# A nanobody against a RecJ OB domain-containing protein

A site built from β-strands and charged side chains poses a chemical problem: polar groups that give up water need new partners, and backbone hydrogen bonds need close alignment. The site here lay on a RecJ OB domain-containing protein from unclassified Candidatus Omnitrophota, possibly a single domain of it. All complexes were modeled, and every binding outcome is a prediction drawn from them, not a measurement.

Target: MEITDFLLSDYASVDNNGKFTLVGAGFTEIAAKQLPFVHPIMYIFIRLGVTQQDIGQNRLEFLIIGEKGQIFRAEMNVTVKGHSQRLKYIPITSQILNLKFNYPGEYDIELRINGKIHKCQTLSIKQILNKKT

Starting nanobody: QVQLVESGGGLVQAGGSLRLSCAASGYTSGISRTGWFRQAPGKEREGVAAMIHRVGGTLYADSVKGRFTISRDKGKNTVYLQMDSLKPEDTATYYCAAFVRVGGGYKEIHWGQGTQVTVSS

Predicted complex (target, then binder):
């Protein structure tokens, strides 16, 4: 099983035909006027490349680990269906509501599949310091 | 390329201590975090401790907090795990992992081959 896409977005959806829609995707930083800061809504979008060996239930974990500790964890089960020996692609979205950032700095968004760390996307939180002159 | 070599594993009695080392070579300037993970037979690999190199921050799993200490020697590109008050449940293969910046906001994880720690009762 491999991760072919791993993005943050303002909005993500997957329709019944497996087509996905992303709005405001690919950001790697958020600027905030003050900390602590609550980000109302964002989406994690991933696309899994799967084969017959991945058929069944797969446990996904999303962890967000800042420089002072973990700030978020979510878990989902993804059932891989099908009988083809060809590589298949499965788009997956996860919504994050009201994520609180207490500190500026780097935050690693880790994707784990069945306990194994596959990929990490970094999100930078910056404080706007525009009150100089 | 990043290459990692773990050392310092062995057999120790409960209540004893060991110090693990993870020496990095190659593209070491791209390493943003070095972590210690462990895997017991029949279990998933779990995070134990991490060094956040940018700020010198340290992270620990609750199960080892107060007993294990992660540290580093920047001059030798080496990260250490001091393990004190060891328990039989700490028995596992211990792996170091480097989280390496690869552009586009992504990091790749590079693993060592592991070192065995066995804690007897």
């Amino acid at each position: 099983m491999e991760i072919t896409d791993f993005l943050l977005s303002d909005y993500a959806s997957v329709d019944n035909n497996g087509k996905f829609t992303l709005v405001g995707a690919g950001f790697t930083e958020i600027a905030a006027k003050q900390l602590p800061f609550v980000h109302p809504i964002m989406y994690i979008f991933i696309r899994l490349g799967v084969t017959q060996q991945d058929i069944g239930q797969n446990r996904l974990e999303f962890l967000i680990i800042g420089e002072k500790g973990q700030i978020f964890r979510a878990e989902m089960n993804v059932t891989v269906k099908g009988h083809s020996q060809r590589l298949k692609y499965i788009p997956i979205t996860s919504q994050i509501l009201n994520l609180k950032f207490n500190y500026p700095g780097e935050y690693d968004i880790e994707l784990r599949i069945n306990g194994k760390i596959h990929k990490c996307q970094t999100l930078s939180i910056k404080q706007i310091l525009n009150k100089k002159t | 390329q990043v290459q990692l070599v773990e050392s310092g594993g062995g057999l120790v009695q409960a209540g004893g201590s060991l110090r693990l080392s993870c020496a990095a070579s190659g593209y070491t300037s791209g390493i943003s975090r070095t972590g210690w993970f462990r895997q017991a037979p029949g279990k998933e690999r779990e995070g134990v401790a991490a060094m956040i190199h940018r700020v010198g921050g340290t992270l620990y799993a609750d199960s080892v907090k107060g007993r294990f200490t992660i540290s580093r020697d920047k001059g030798k590109n080496t990260v250490y795990l001091q393990m004190d008050s060891l328990k039989p449940e700490d028995t596992a293969t211990y792996y170091c992992a480097a989280f390496v910046r690869v552009g586009g906001g992504y990091k790749e994880i590079h693993w060592g081959q592991g070192t065995q720690v066995t804690v007897s009762s």

Numbering is sequential along each chain and follows no antibody scheme. Mutations always refer to the binder. Each round was compared with the parent sequence, the best design up to that point.

## The target's Glu67 loop and Cys120 strand

At the start, the binder's CDR2 rested on target Glu67 and Lys68. CDR3 ran along the strand containing target Cys120, while binder Arg33, Arg101 and Lys107 met an acidic patch of target Glu106, Asp108 and Glu110.

Round 1 combined Gly57Tyr and Gly105Asn. Gly57 had no steady contact, and Gly105 made a backbone hydrogen bond with target Thr122. The variant ranked far worse. It could not be docked with confidence, so no contacts explained the result.

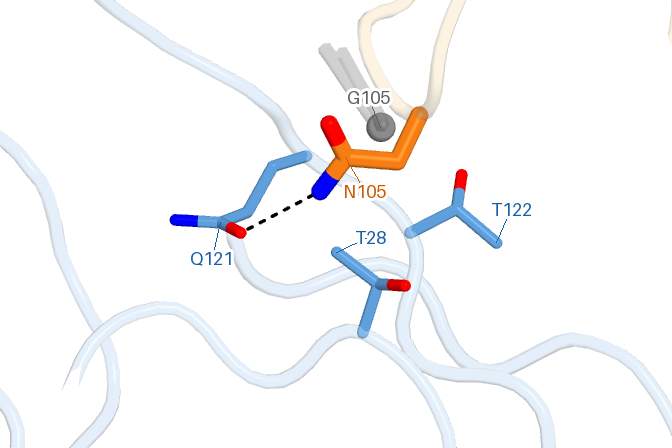
Gly105Asn near target Thr28, Gln121 and Thr122, with old side chains gray, new ones orange and target residues blue. The close-ups each come from a single predicted structure, whose polar contacts are dashed; the text follows the consensus of the predictions, so the two can differ.

In round 2, Arg54Lys and Val55Thr altered a salt bridge and a packing contact with target Glu67. Predicted binding was reduced. Lys54 found no steady partner and Thr55 only grazed Glu67, which suggested a looser hold on that loop in this background.

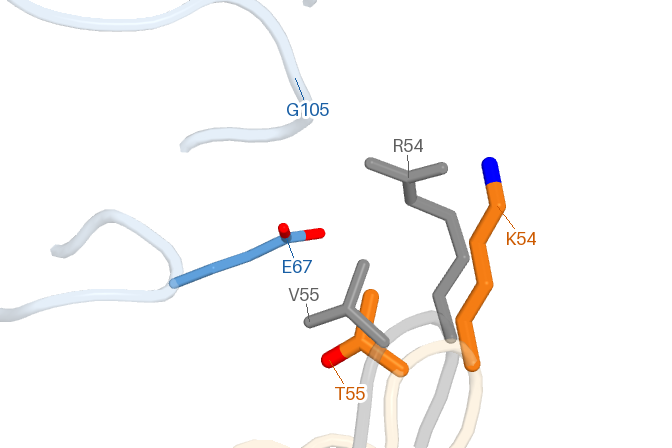
Arg54Lys and Val55Thr with target Glu67 and Gly105.

Round 3 changed the same positions through Arg54His and Val55Tyr, and added Tyr106Val and Lys107Arg. Tyr106 had hydrogen-bonded to the backbone of target Phe6 and packed against Lys119 and Gln121. Lys107 had formed salt bridges with target Glu106 and Asp108 and paired backbones with Cys120. The result was a large predicted loss. No reliable pose emerged, and no single mutation could be blamed.

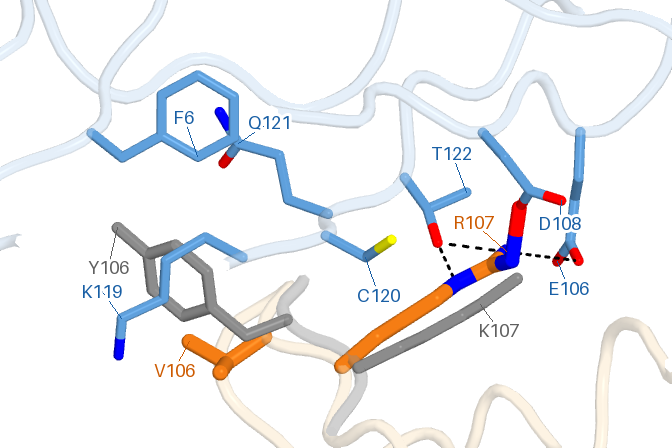
Lys107Arg and Tyr106Val near target Phe6, Glu106, Asp108 and Cys120.

## The acidic patch and CDR3

Round 4 introduced Arg33Thr, Leu59Arg, Lys107Tyr and Ile109Glu. Arg33 and Lys107 had paired with the acidic patch, Leu59 had touched target Lys68, and Ile109 had lain against target Ile117 and Lys119. The set was predicted to be very harmful. Its placement was uncertain, but removing positive charge and adding a carboxylate near an acidic surface was a plausible cause.

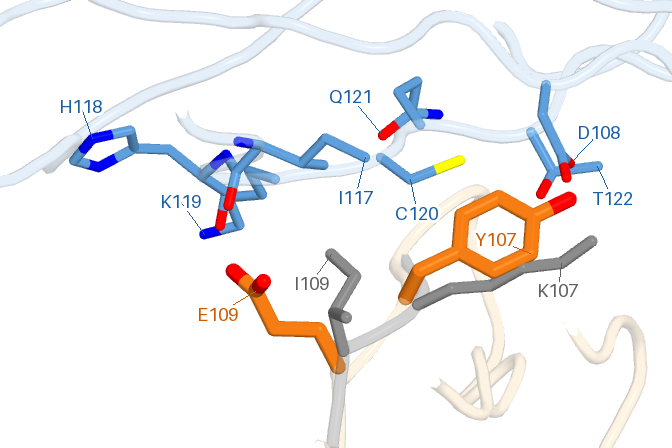
Lys107Tyr and Ile109Glu, overlaid on the parent's pose, near target Asp108, Ile117 and Lys119.

Round 5 paired Phe99Ile with Gly105Asn. Phe99 had packed against target Ile117, and Gly105 had offered only its backbone to Thr122. This design ranked far better and became the parent sequence. Ile99 now lay against target Cys120. Asn105 kept the backbone bond, touched target Thr28, and added hydrogen bonds to Gln121 and the Thr122 backbone. Its amide probably helped secure the strand pairing, while the smaller Ile99 may have let the surfaces settle together. Asn105 had also appeared in round 1, so it was not beneficial in every setting.

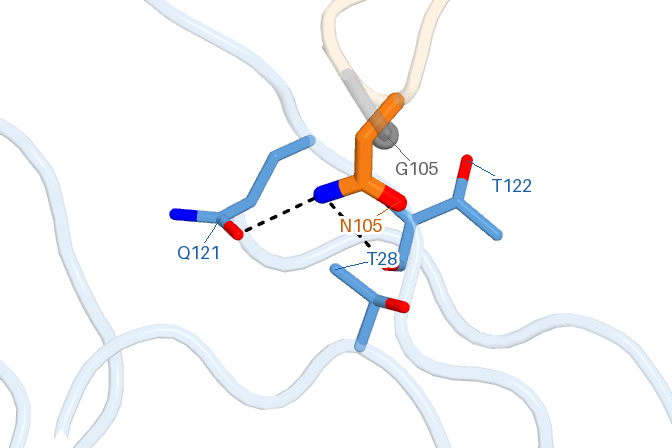
Gly105Asn beside target Thr28, Gln121 and Thr122.

Round 6 tested Ile99Leu, at the contact with target Cys120, and Tyr106Trp, where the tyrosine touched target Phe6 and Gln121. Predicted binding was essentially unchanged, and the parent stayed. Leu99 still met Cys120. Trp106 spread onto Lys119 and Cys120 but lacked the hydrogen bond to Phe6, and some packing by binder Ile109 and Trp111 disappeared. The gains and losses may have cancelled.

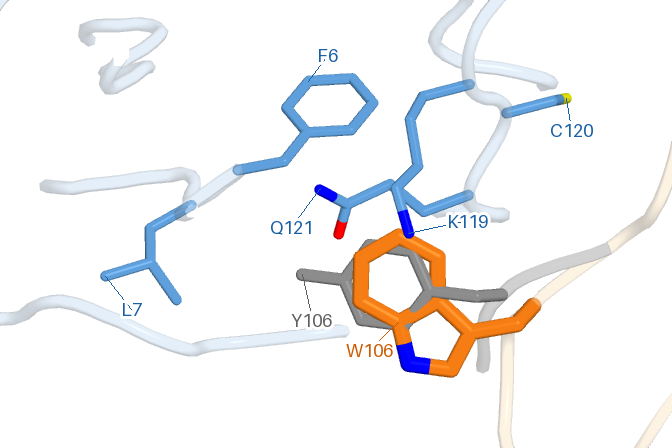
Tyr106Trp among target Phe6, Lys119, Cys120 and Gln121.

## CDR2 and the CDR3 strand pairing

In round 7, Arg54Asn and Gly57Asp replaced the salt-bridge partner of target Glu67 and a glycine that just brushed it. They were predicted to impair binding severely. The model gave no trustworthy arrangement, though a more negative CDR2 would be expected to suit a glutamate poorly.

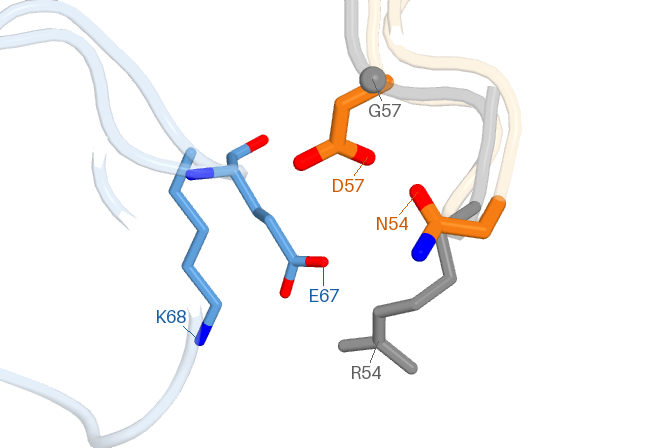
Arg54Asn and Gly57Asp, overlaid on the parent's pose, near target Glu67 and Lys68.

Round 8 brought Leu59Thr, Asn105Ser, Tyr106Ser and Ile109Val. The old residues had touched, respectively, target Gly69; Thr28, Gln121 and Thr122; Phe6 and Gln121; and Ile117 and Lys119. The variant ranked worse. Val109 kept its partners, but Thr59 lost contact and Ser106 scarcely reached the target. Ser105 retained the backbone pairing without the asparagine's extra hydrogen bonds. Together, the shorter side chains probably left too sparse an interface.

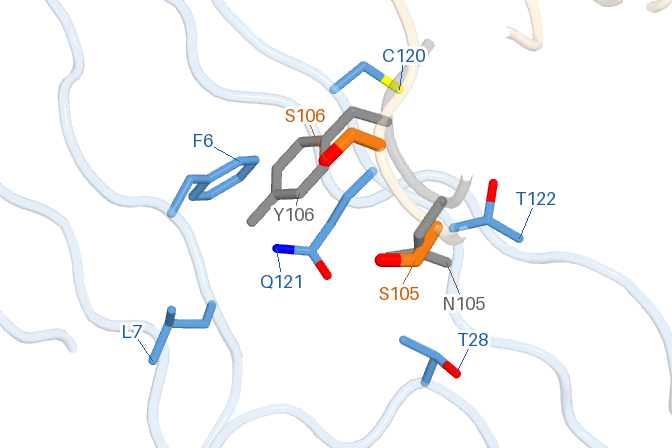
Asn105Ser and Tyr106Ser near target Phe6, Thr28, Gln121 and Thr122.

Round 9 combined Arg54Asp, Leu59Thr, Asn105Thr and Lys107His, changing residues that had held target Glu67, Gly69, the Cys120 strand and the acidic patch. The set was predicted to be about neutral and was not kept. The nanobody, however, adopted a different pose. Asp54 met target Val23, Thr59 met Leu97, and Thr105 and His107 paired backbones with Thr28, Glu29 and Ala31. The tie therefore did not show that the original site tolerated these mutations.

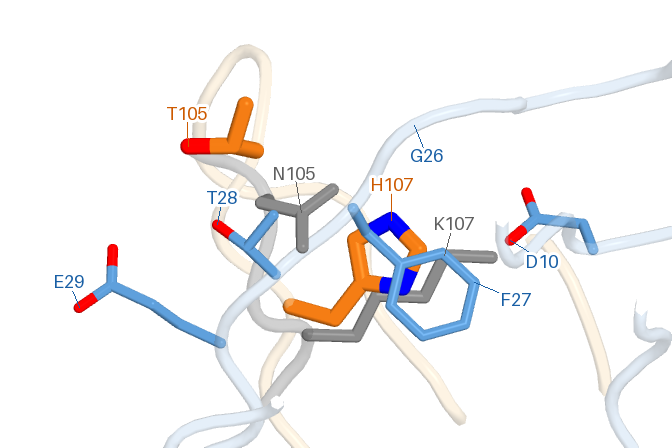
Lys107His and Asn105Thr near target Phe27, Thr28 and Glu29, with the old binder overlaid on the new pose.

Round 10 made Asn105Thr and Tyr106Met, at residues that had hydrogen-bonded to target Gln121 and Thr122 and to Phe6, respectively. Predicted binding fell sharply. With no dependable pose, the cause stayed open, although a β-branched threonine may have fitted the strand pairing poorly.

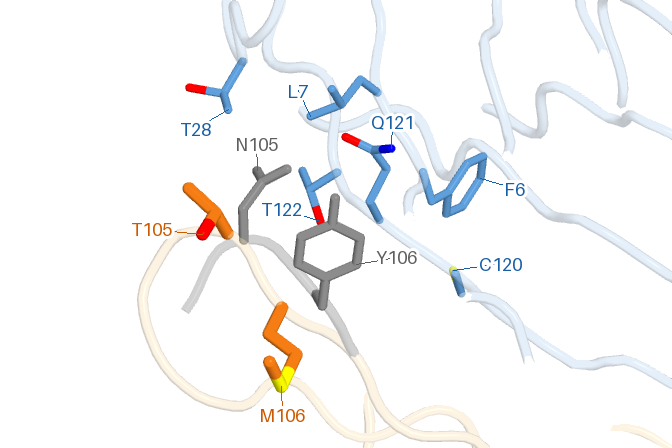
Asn105Thr and Tyr106Met, overlaid on the parent's pose, near target Phe6, Thr28, Gln121 and Thr122.

## Binder position 106 and its surroundings

Round 11 joined Tyr106Phe, at the contact with target Phe6 and Gln121, to Lys107Tyr, at the salt bridges with Glu106 and Asp108. A large predicted loss followed. The complex was too uncertain to read, but losing the lysine's charge was a reasonable suspect.

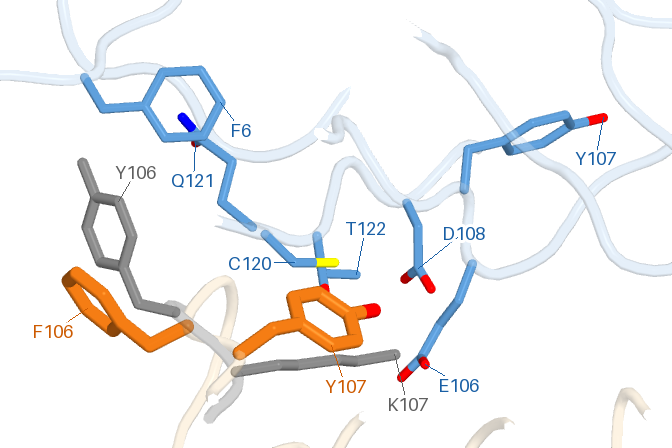
Lys107Tyr and Tyr106Phe, overlaid on the parent's pose, near target Phe6, Glu106 and Asp108.

Round 12 carried Tyr106Phe with Ile52Leu, Leu59Gly and Ile109Thr. Ile52 had packed against target Glu67, Leu59 against Gly69, and Ile109 against Ile117 and Lys119. The design ranked far worse, again without a convincing pose. Thinner nonpolar packing at several places may have contributed.

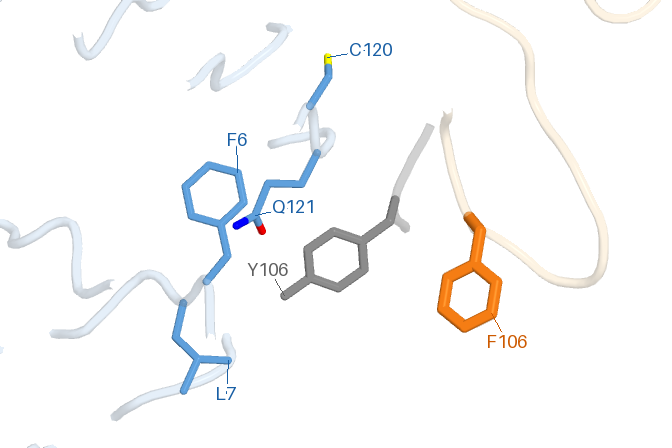
Tyr106Phe, overlaid on the parent's pose, near target Phe6, Leu7, Cys120 and Gln121.

In round 13, Arg54Trp and Val55Gly changed contacts with target Glu67, while Tyr106Lys and Ile109Val changed those around Phe6 and the Cys120 strand. Predicted binding was greatly reduced. The binder shifted: Trp54 skimmed target Val23, Gly55 had no steady partner, Lys106 met Glu29, and Val109 reached Ala31, Phe37, His39 and Pro40. These contacts apparently made a poor substitute for the old ones.

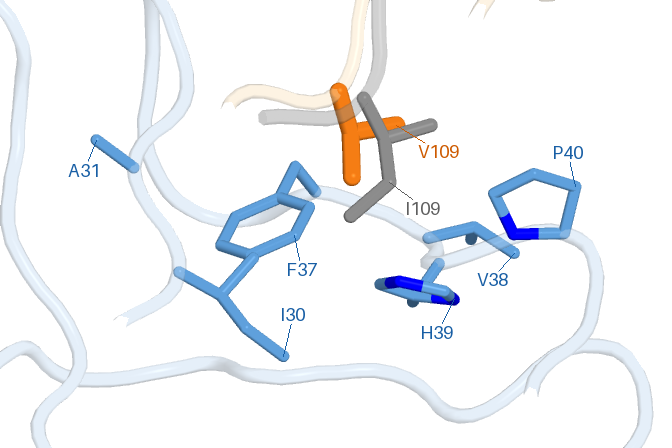
Ile109Val near target Ala31, Phe37, His39 and Pro40, with the old binder overlaid on the new pose.

Round 14 combined Arg54Lys, Val55Thr, Gly57Tyr and Tyr106Asn. Arg54 and Val55 had engaged target Glu67, Gly57 had barely reached it, and Tyr106 had touched Phe6 and Gln121. Predicted binding was improved, and this became the parent sequence. Lys54 kept the salt bridge, Thr55 hydrogen-bonded to the Glu67 backbone, and Tyr57 covered target Lys68 and Gly69 as binder Leu59 let go of Gly69. Asn106 made little contact, so the gain probably came from CDR2. The same CDR2 mutations had appeared in the losses of rounds 1 and 2, suggesting that they needed one another or the altered CDR3.

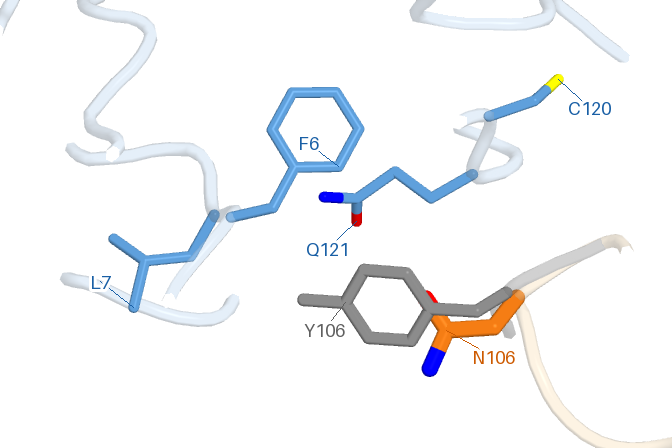
Tyr106Asn near target Phe6, Leu7, Cys120 and Gln121.

## Binder position 107 and the CDR2 contacts

Round 15 tried Arg33Lys, Tyr57Glu, Asn106Trp and Lys107Tyr. Arg33 and Lys107 had bound the acidic patch, Tyr57 had covered target Lys68 and Gly69, and Asn106 had grazed Cys120 and Gln121. The combination was predicted to be strongly harmful. No pose was reliable, as with every variant carrying Tyr107, though that mutation was never tested alone.

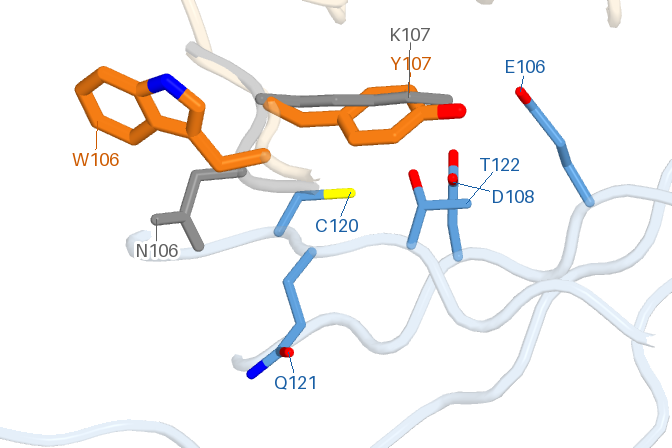
Lys107Tyr and Asn106Trp, overlaid on the parent's pose, near target Glu106, Asp108 and Cys120.

Round 16 made Ile52Trp, Thr55Lys and Tyr57Asn at the contacts with the target's Glu67 loop, plus Lys107Trp at the acidic patch. It ranked far worse. Trp52 packed against target Ile65 and hydrogen-bonded to Asp108, Asn57 bonded to the Glu67 backbone, and Lys55 took over the salt bridge from Lys54. Trp107 touched Cys120 and Gln121 but lost the lysine's salt bridges and backbone pairing, which the new contacts apparently could not offset.

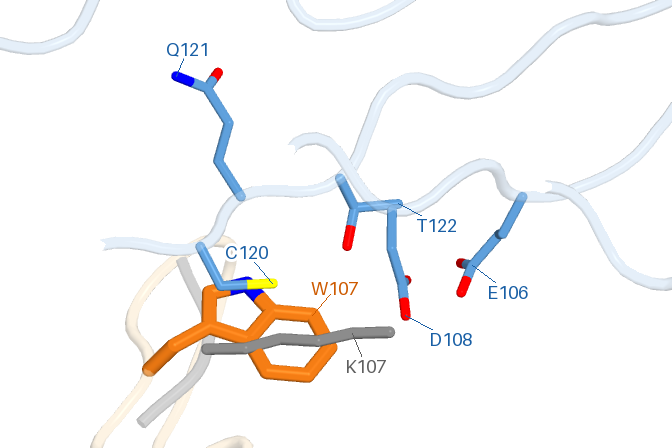
Lys107Trp beside target Glu106, Asp108, Cys120 and Gln121.

## The whole interface

The best design came from round 14 and ranked far better than the start, with a confidently modeled interface. It carried Arg54Lys, Val55Thr, Gly57Tyr, Phe99Ile, Gly105Asn and Tyr106Asn.

Final nanobody: QVQLVESGGGLVQAGGSLRLSCAASGYTSGISRTGWFRQAPGKEREGVAAMIHKTGYTLYADSVKGRFTISRDKGKNTVYLQMDSLKPEDTATYYCAAIVRVGGNNKEIHWGQGTQVTVSS

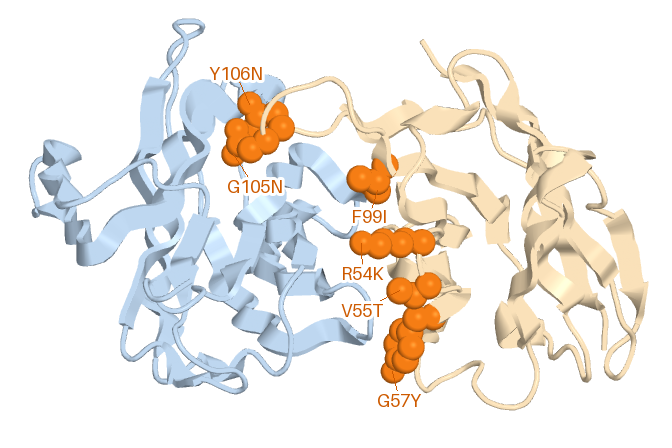
The final complex, with the target pale blue, the binder pale orange and the mutated side chains as orange spheres.

## What the target wants

The predictions favored positive side chains at binder positions 33, 101 and 107, facing target Glu106, Asp108 and Glu110. Along the Cys120 strand, they favored backbone pairing through Lys107 and Asn105, an amide at 105 to reach target Gln121, and aliphatic packing at 99 and 109. Framework Phe37 and Trp111 covered target Ile117, and Glu44 paired with target Arg59. Binder position 106 did not need an aromatic ring in the final background.

At the Glu67 loop, the preferred CDR2 combined Ile52 for packing, a positive residue at 54, a hydroxyl at 55 and an aromatic ring at 57.

The predictions argued against aromatic residues at 107, acidic ones at 57 or 109, and shortening several contact residues at once. Every mutation was tested in company, so these preferences applied most safely to the combinations in which they appeared.